# Designing a minibinder against a DUF4262 protein

The target was a DUF4262 domain-containing protein from Phyllobacteriaceae.

Target sequence: MPAPTDDGERQFLDIIERHGWHVMFVLGNDEGPGFAYSSGIYKLTGKPEVIVFSLPRQVAHFVINDYAERAKAGQTLEAGGFYDEFLEGHPVTFVAADAPDRDREYTTWASWFYDRQSFPVLQMVYPDTRSGAFPWQPGYREEWRELQPLLGNPVILN

Starting minibinder: MPPRERLRADALDAFLDAARRGEDVTIVVRLRDLFVDDDDPREVRVYLKPDRDDPAGRATINVYALDGNWSTPLNIRYRDRRRR

Backbone model:
């Protein structure tokens, strides 16, 4: 765990100490979509951190906390598994987020928290609500692809 | 598709003014007074930390939940870099 150098870093670490994990909301801009991710779940539980793209703040906060509570209770959520308990009416799946720019471009505060050591991350991926298709499947709306970039390769379980 | 969150113009102007003066800011405000189209009355702590030596004129605003486990970093540009 790194030494903080300012009040923001101190408050980030204080949140993880008091609550067990922190949720970062990164707002979208003209360079890319917004996203949210956790820091501290891996230290607390031994299970991956989680990242999700392009959900409203309240929804992203809910699904990340729900994932974290399940991890804290000992549940292993698998890349390629389908779970219908996070978003009402829709399954989600997970992709191992192992893209080489992950730490620099996305989970930067988690990378700082783990002192630039390796840590696992799952991307929570949700379907197109119109078709039920995931980004790699036919029927996923093309205009949504930039809103949910994949930080790894999907696992097809069959 | 969810809308992008944006700072209210009056909040953005206040942060830009403080950053141009090289002033650190720590304040408590409600989310609904900070972001456009946000009706959430919950309070947040806001840290503005201008990088006084950054030639690009950028500063980071960190917004932390007072009662919760989340934060949002925002980057703003407080200096005009003409012809760039």
């Amino acid at each position: 765990m790194p030494a903080p150098t300012d009040d923001g870093e101190r408050q980030f670490l204080d949140i993880i100490e008091r609550h067990g994990w922190h949720v970062m909301f990164v707002l979208g801009n003209d360079e890319g979509p917004g996203f949210a991710y956790s820091s501290g779940i891996y230290k607390l539980t031994g299970k991956p951190e989680v990242i999700v793209f392009s959900l409203p703040r309240q929804v992203a906060h809910f699904v990340i906390n729900d994932y974290a509570e399940r991890a804290k209770a000992g549940q292993t959520l698998e890349a390629g598994g389908f779970y219908d308990e996070f978003l009402e009416g829709h399954p989600v799946t997970f992709v191992a987020a192992d893209a080489p720019d992950r730490d620099r471009e996305y989970t930067t505060w988690a990378s700082w928290f783990y002192d630039r050591q390796s840590f696992p991350v799952l991307q929570m991926v949700y379907p197109d609500t119109r078709s039920g298709a995931f980004p790699w499947q036919p029927g996923y709306r093309e205009e949504w692809r930039e809103l949910q970039p994949l930080l790894g390769n999907p696992v097809i379980l069959n | 598709m969810p809308p992008r969150e944006r700072l209210r113009a009056d909040a953005l102007d206040a942060f830009l003014d403080a950053a141009r003066r090289g002033e650190d800011v720590t304040i408590v405000v409600r989310l609904r007074d900070l972001f456009v189209d946000d009706d959430d009355p919950r309070e947040v702590r806001v840290y503005l930390k201008p990088d006084r030596d950054d030639p690009a004129g950028r500063a980071t605003i960190n917004v932390y939940a007072l009662d919760g486990n989340w934060s949002t970093p925002l980057n703003i540009r407080y200096r005009d870099r003409r012809r760039r």

All structures and effects on binding were predicted by computer rather than measured.

## 1. D38E+Y64F

Binder loop residue D38 formed a salt bridge with target R57. Y64, in the binder's third strand, touched target G8, Q11, F12 and I15 and hydrogen-bonded to the G8 backbone. Think of D38E+Y64F as a large upgrade to predicted binding; it became the parent for the next mutants.

E38 kept the salt bridge, while F64 lost the hydrogen bond and touched only G8 and Q11. The longer acid may have reached R57 more comfortably, or the hydroxyl may have been costly to bury, but neither replacement was tested alone.

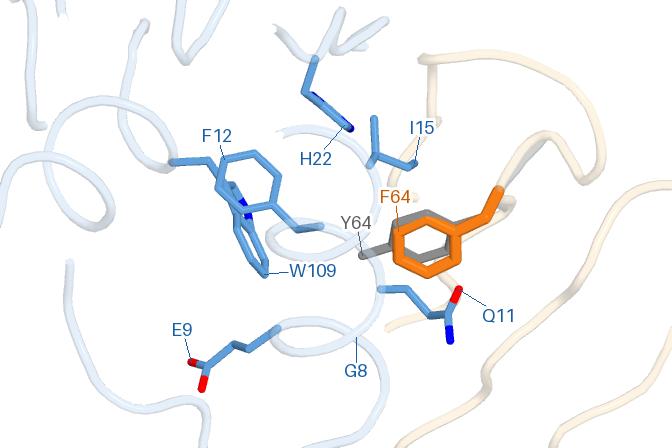
Y64F near target G8, Q11, F12 and I15, with the old side chain gray, the new one orange and target residues blue. In every panel, a dashed line is a polar contact in that particular model; only those that persist from model to model count as bonds in the text.

## 2. E5Q+W70N

Binder loop residue E5 had no lasting contact in this parent, while W70, in the fourth strand, lay against target V23 and F25. Summary for E5Q+W70N: a large predicted setback, so the parent stayed.

The mutant could not be placed reliably on the target. A small, polar asparagine probably covered that hydrophobic patch poorly, although E5Q may have contributed.

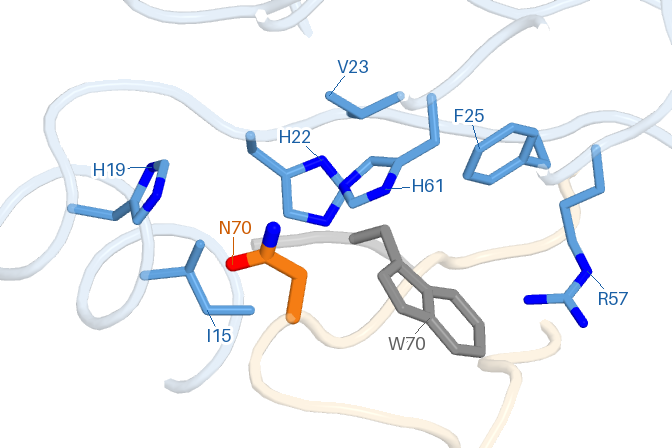
W70N near target V23, F25 and H61.

## 3. E38Y+T72V

Binder E38 paired with target R57, and fourth-strand T72 rested on target F25 and L27. The E38Y+T72V change seemed to hurt predicted binding badly and was dropped.

No trustworthy complex emerged. Valine is close to threonine in shape, making the lost charge pair the likelier cause, though the two were not separated.

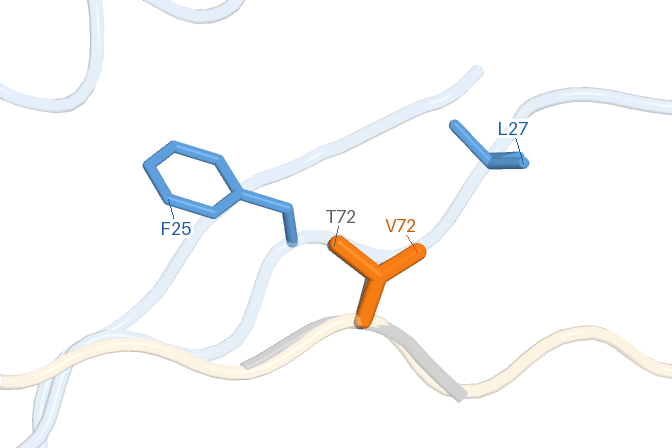
T72V beside target F25 and L27.

## 4. L31W+R42W

Both binder loop residues lay near target R57: L31 grazed it, and R42 brought a like charge close. Set against the parent, L31W+R42W was predicted to bind less well and was discarded.

W31 leaned on R57 and W42 brushed it, but binder E38 lost its salt bridge. The bulky rings may have disturbed a pairing worth more than the relief from repulsion.

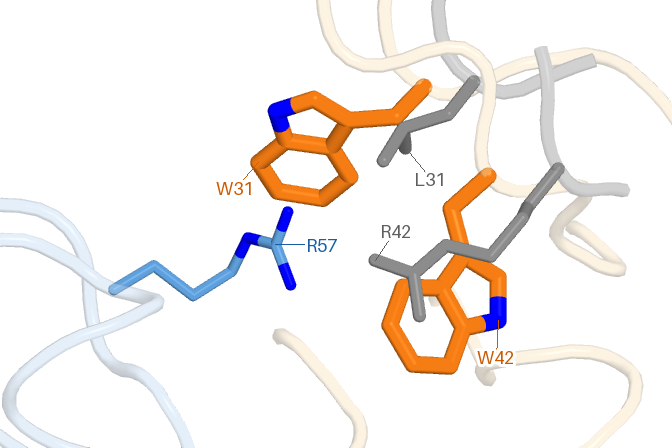
L31W+R42W around target R57.

## 5. N69Q

Binder loop residue N69 touched target H19, made a backbone hydrogen bond with V23, and hydrogen-bonded to H61 and N65. It seemed that N69Q, placed in the parent, was strongly unfavorable to modelled binding, and it was rejected.

Q69 kept these contacts except the bond to H61. Its extra methylene probably left the amide badly spaced for bridging both partners.

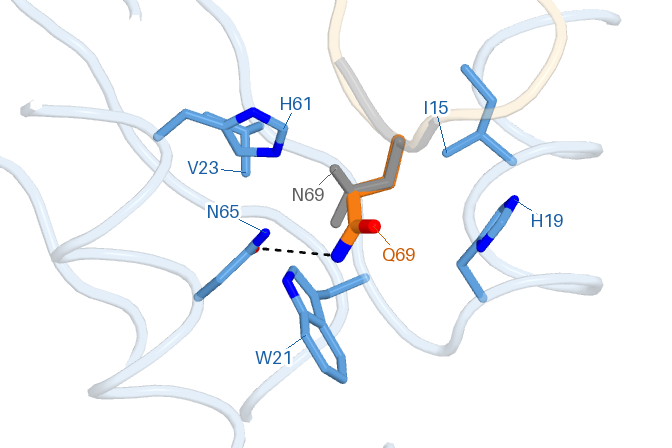
N69Q among target H19, V23, H61 and N65.

## 6. W70Y

Binder W70, which covered target V23 and F25, was now replaced alone. Think of W70Y as a steep downgrade to predicted binding; tryptophan stayed.

The binding arrangement became uncertain. An aromatic ring was evidently insufficient, suggesting that the patch needed the broader indole.

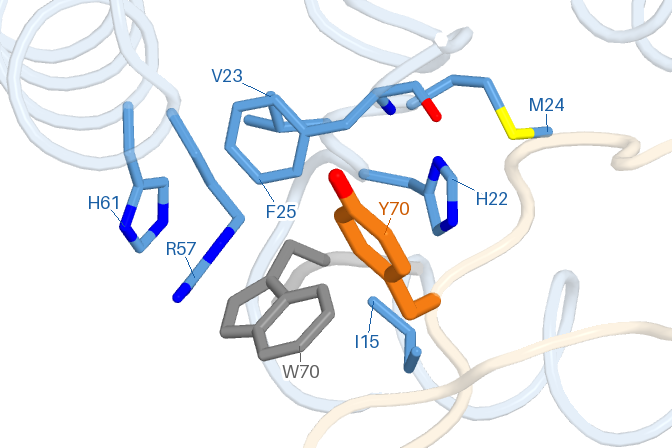
W70Y, laid onto the parent's pose, near target V23 and F25.

## 7. T72I

Binder T72 sat against target F25 and L27. Summary for T72I: a predicted improvement, and the new parent.

I72 kept both contacts and reached target R57, while neighboring binder residues W70 and P73 picked up target H61 and V26, respectively. Isoleucine retains the beta branching that suits strands, and its larger nonpolar surface probably matched this patch better.

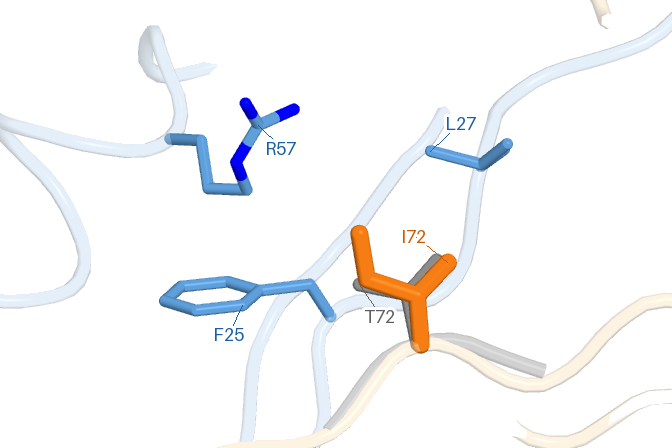
T72I beside target F25, L27 and R57.

## 8. P73E

P73, in the binder's fourth strand, touched target M24 and V26. The P73E change seemed to hurt computed binding greatly, so the parent stood.

E73 kept those contacts and added backbone hydrogen bonds with target F25 and L27, plus a hydrogen bond to W109. However, the binder shifted, and its P2 left target S54, L55 and P56. That displacement may have outweighed the local gains.

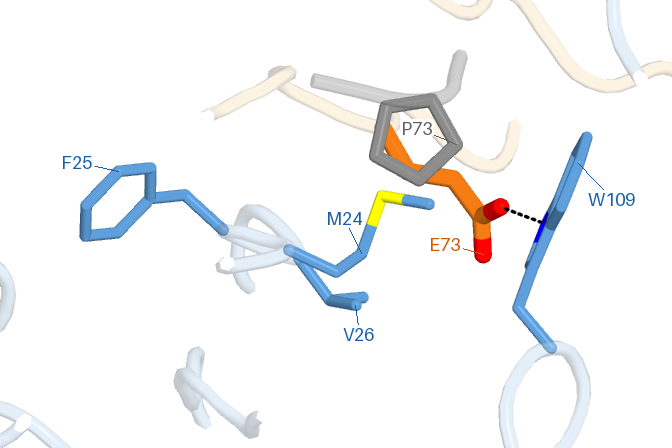
P73E near target M24, F25, V26 and W109.

## 9. G68A

The backbone of binder loop residue G68 hydrogen-bonded to target H19. Compared with the parent, G68A was about equal in predicted binding and was not kept.

A68 lost that bond and only skimmed target I15 and H19, while binder N69 gained a hydrogen bond to the target W21 backbone. The exchange may have been roughly even.

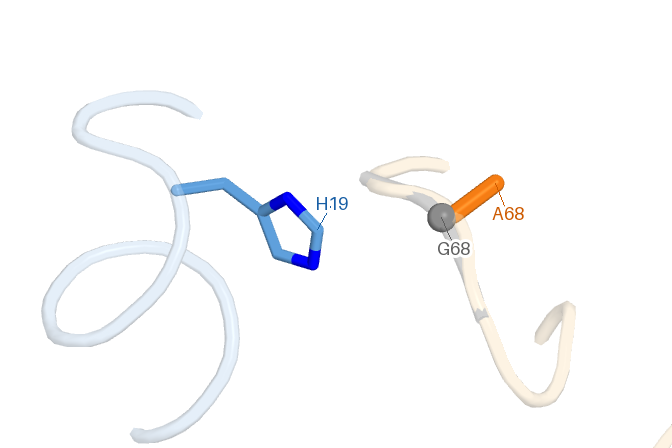
G68A beside target H19.

## 10. A56E+G68A

Binder loop residue A56, which had no regular target partner, was replaced together with G68, the partner of target H19. It seemed that A56E+G68A was inconsequential for predicted binding, and the parent remained.

A68 behaved as before. E56 made no stable contact, which probably explained why its charge mattered little.

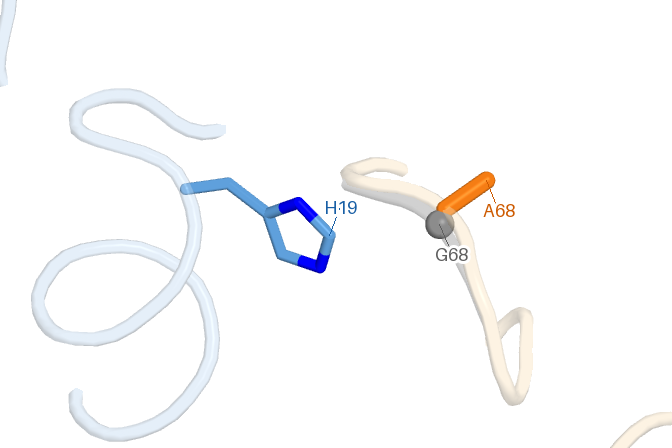
G68A in the double mutant, beside target H19.

## 11. F35Y+N69Y

Binder loop residue F35 touched target L27, and N69 bridged target H61 and N65. Think of F35Y+N69Y as a severe downgrade to expected binding; neither replacement was kept.

No dependable placement was found. Tyrosine was plausibly too large for a site where even glutamine fared poorly, though F35Y could have shared the blame.

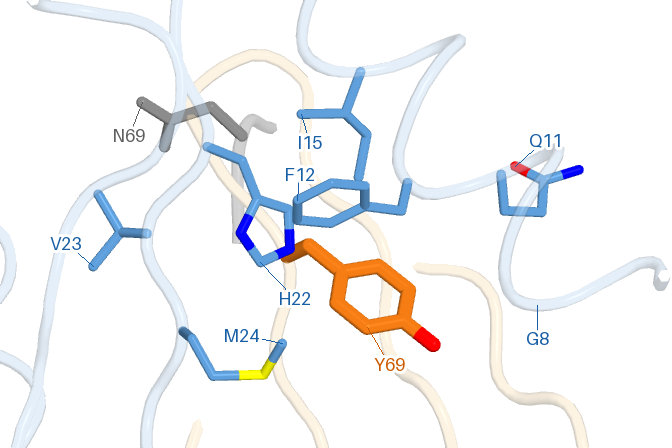
N69Y, laid onto the parent's pose, near target F12, I15, H22 and V23.

## 12. Y47I+P73E

Y47, in the binder's second strand, touched target D7, and P73 lay on target M24 and V26. Summary for Y47I+P73E: an improvement in predicted binding, and both replacements entered the parent.

I47 still touched D7. E73 gave up proline's packing but hydrogen-bonded to target W109 and the F25 and L27 backbone; unlike proline, glutamate has a backbone NH available for strand pairing. P73E alone had fared badly in the same parent, so Y47I made the difference in this combination. Perhaps the smaller residue let the strands pair without displacing the binder.

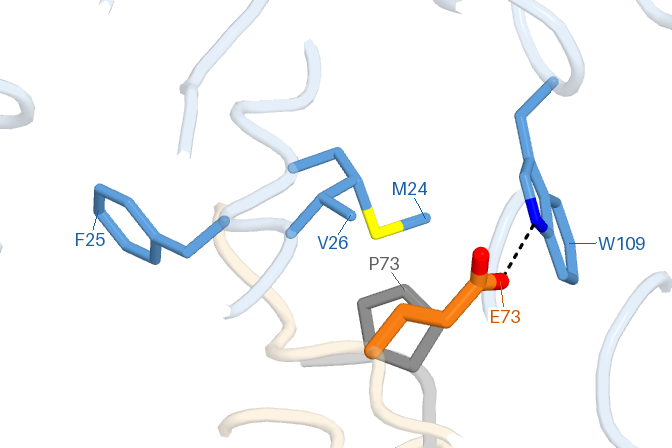
P73E in the double mutant, near target M24, F25, V26 and W109.

## 13. E5L+V36P

In this parent, binder E5 touched target L27 and formed a salt bridge with R57, while binder loop residue V36 had no persistent contact. The E5L+V36P change seemed to hurt modelled binding sharply and was abandoned.

L5 only grazed L27, and binder M1 and P2 lost target L147 and P56, respectively. Removing the acid may have loosened the binder's N-terminus, and proline may also have reshaped its own loop.

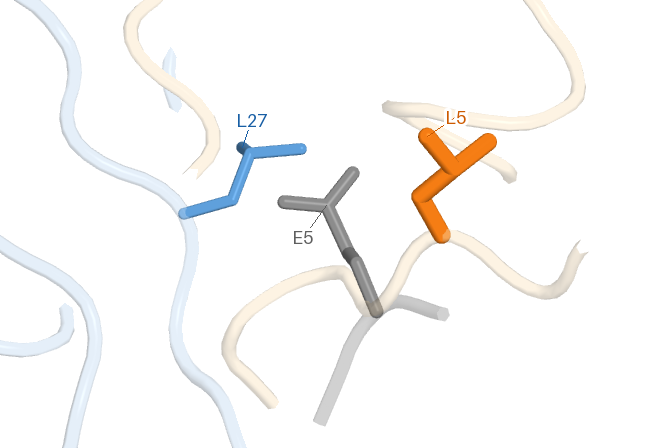
E5L near target L27, with the parent laid onto the mutant's pose.

## 14. L31A+K49E

Binder L31 lightly touched target R57, and second-strand K49 formed a salt bridge with target D6. Set against the parent, L31A+K49E had inferior predicted binding and was dropped.

A31 made no lasting contact, and E49 put a negative charge beside D6. Turning attraction into repulsion was a likely cost, although binder F35 also lost target L27.

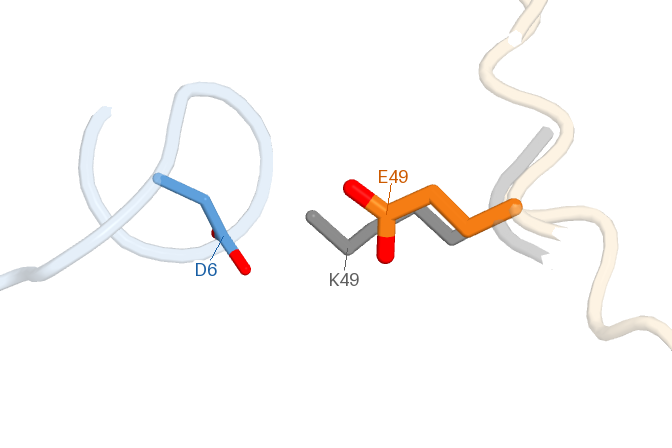
K49E beside target D6.

## 15. L31K+L66R

These binder loop leucines made only glancing contacts, L31 with target R57 and L66 with target Q11 and R18. It seemed that L31K+L66R was highly unfavorable to computed binding, so both leucines stayed.

The complex could not be modelled with confidence. Each replacement put a positive charge near a target arginine, so repulsion at either site was plausible.

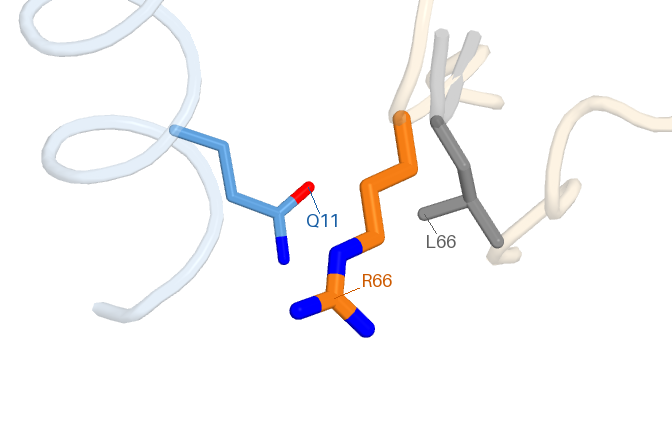
L66R near target Q11.

## 16. N69D+E73I

Binder N69 hydrogen-bonded to target H61 and N65, and E73 to target W109 and the F25 and L27 backbone. Think of N69D+E73I as neutral for predicted binding; the parent was retained.

D69, nearly the same size as asparagine, preserved its hydrogen bonds. I73 kept the backbone pairing and traded the W109 bond for packing against target M24, V26 and W109. Length seemed important at 69 and the backbone at 73, though opposing effects could have cancelled.

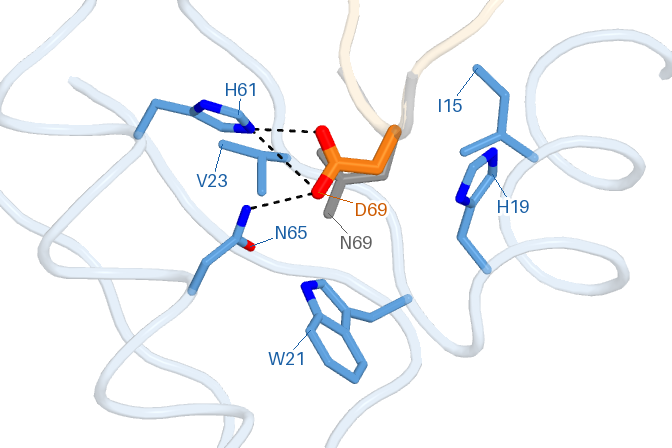
N69D among target H19, V23, H61 and N65.

## 17. R4S+N69V

Binder loop residue R4 rested on target N29, while N69 bonded to target V23, H61 and N65. Summary for R4S+N69V: a major predicted setback, leaving the parent unchanged.

S4 had no stable partner, and V69 merely brushed target I15, R18 and H61. The binder shifted, and its E5 lost the salt bridge to target R57. Valine's lack of a polar side chain was a likely cause, though R4S was not ruled out.

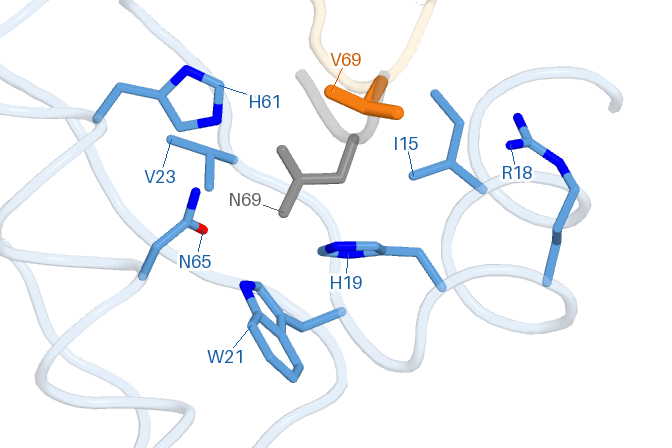
N69V near target I15, R18, H61 and N65.

## What the predictions favored

The best design was mutant 12, carrying D38E+Y47I+Y64F+T72I+P73E. Its predicted binding was far better than that of the starting minibinder.

Final sequence: MPPRERLRADALDAFLDAARRGEDVTIVVRLRDLFVDEDDPREVRVILKPDRDDPAGRATINVFALDGNWSIELNIRYRDRRRR

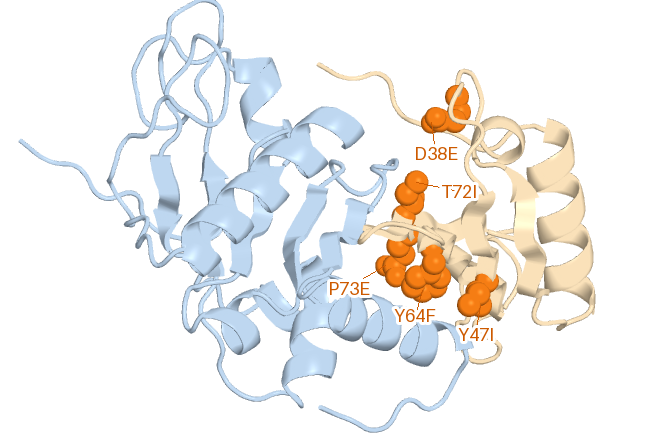
The final complex, with the target pale blue, the binder pale orange and side chains that differ from the start as orange spheres.

The predictions favored a binder strand paired with the target backbone at V23, F25 and L27. Along this stretch of the binder, they favored a short polar residue at 69 to bridge target H61 and N65, tryptophan at 70 over target V23 and F25, and isoleucine at 72 against target F25 and L27. Binder S71 shared in the pairing but was never varied. Glutamate or isoleucine at 73 extended the pairing, though glutamate paid off only alongside I47, and isoleucine was never tried without it.

Around that core, the favored designs carried F64 against the target helix and matched the target's charges, with binder acids at 5 and 38 facing target R57 and lysine at 49 facing target D6. These preferences came from paired replacements and were therefore less certain. The predictions argued against a longer or nonpolar residue at binder position 69, a smaller one at 70, crowding or positive charge near target R57, and new hydrogen bonds that came at the price of shifting the whole binder.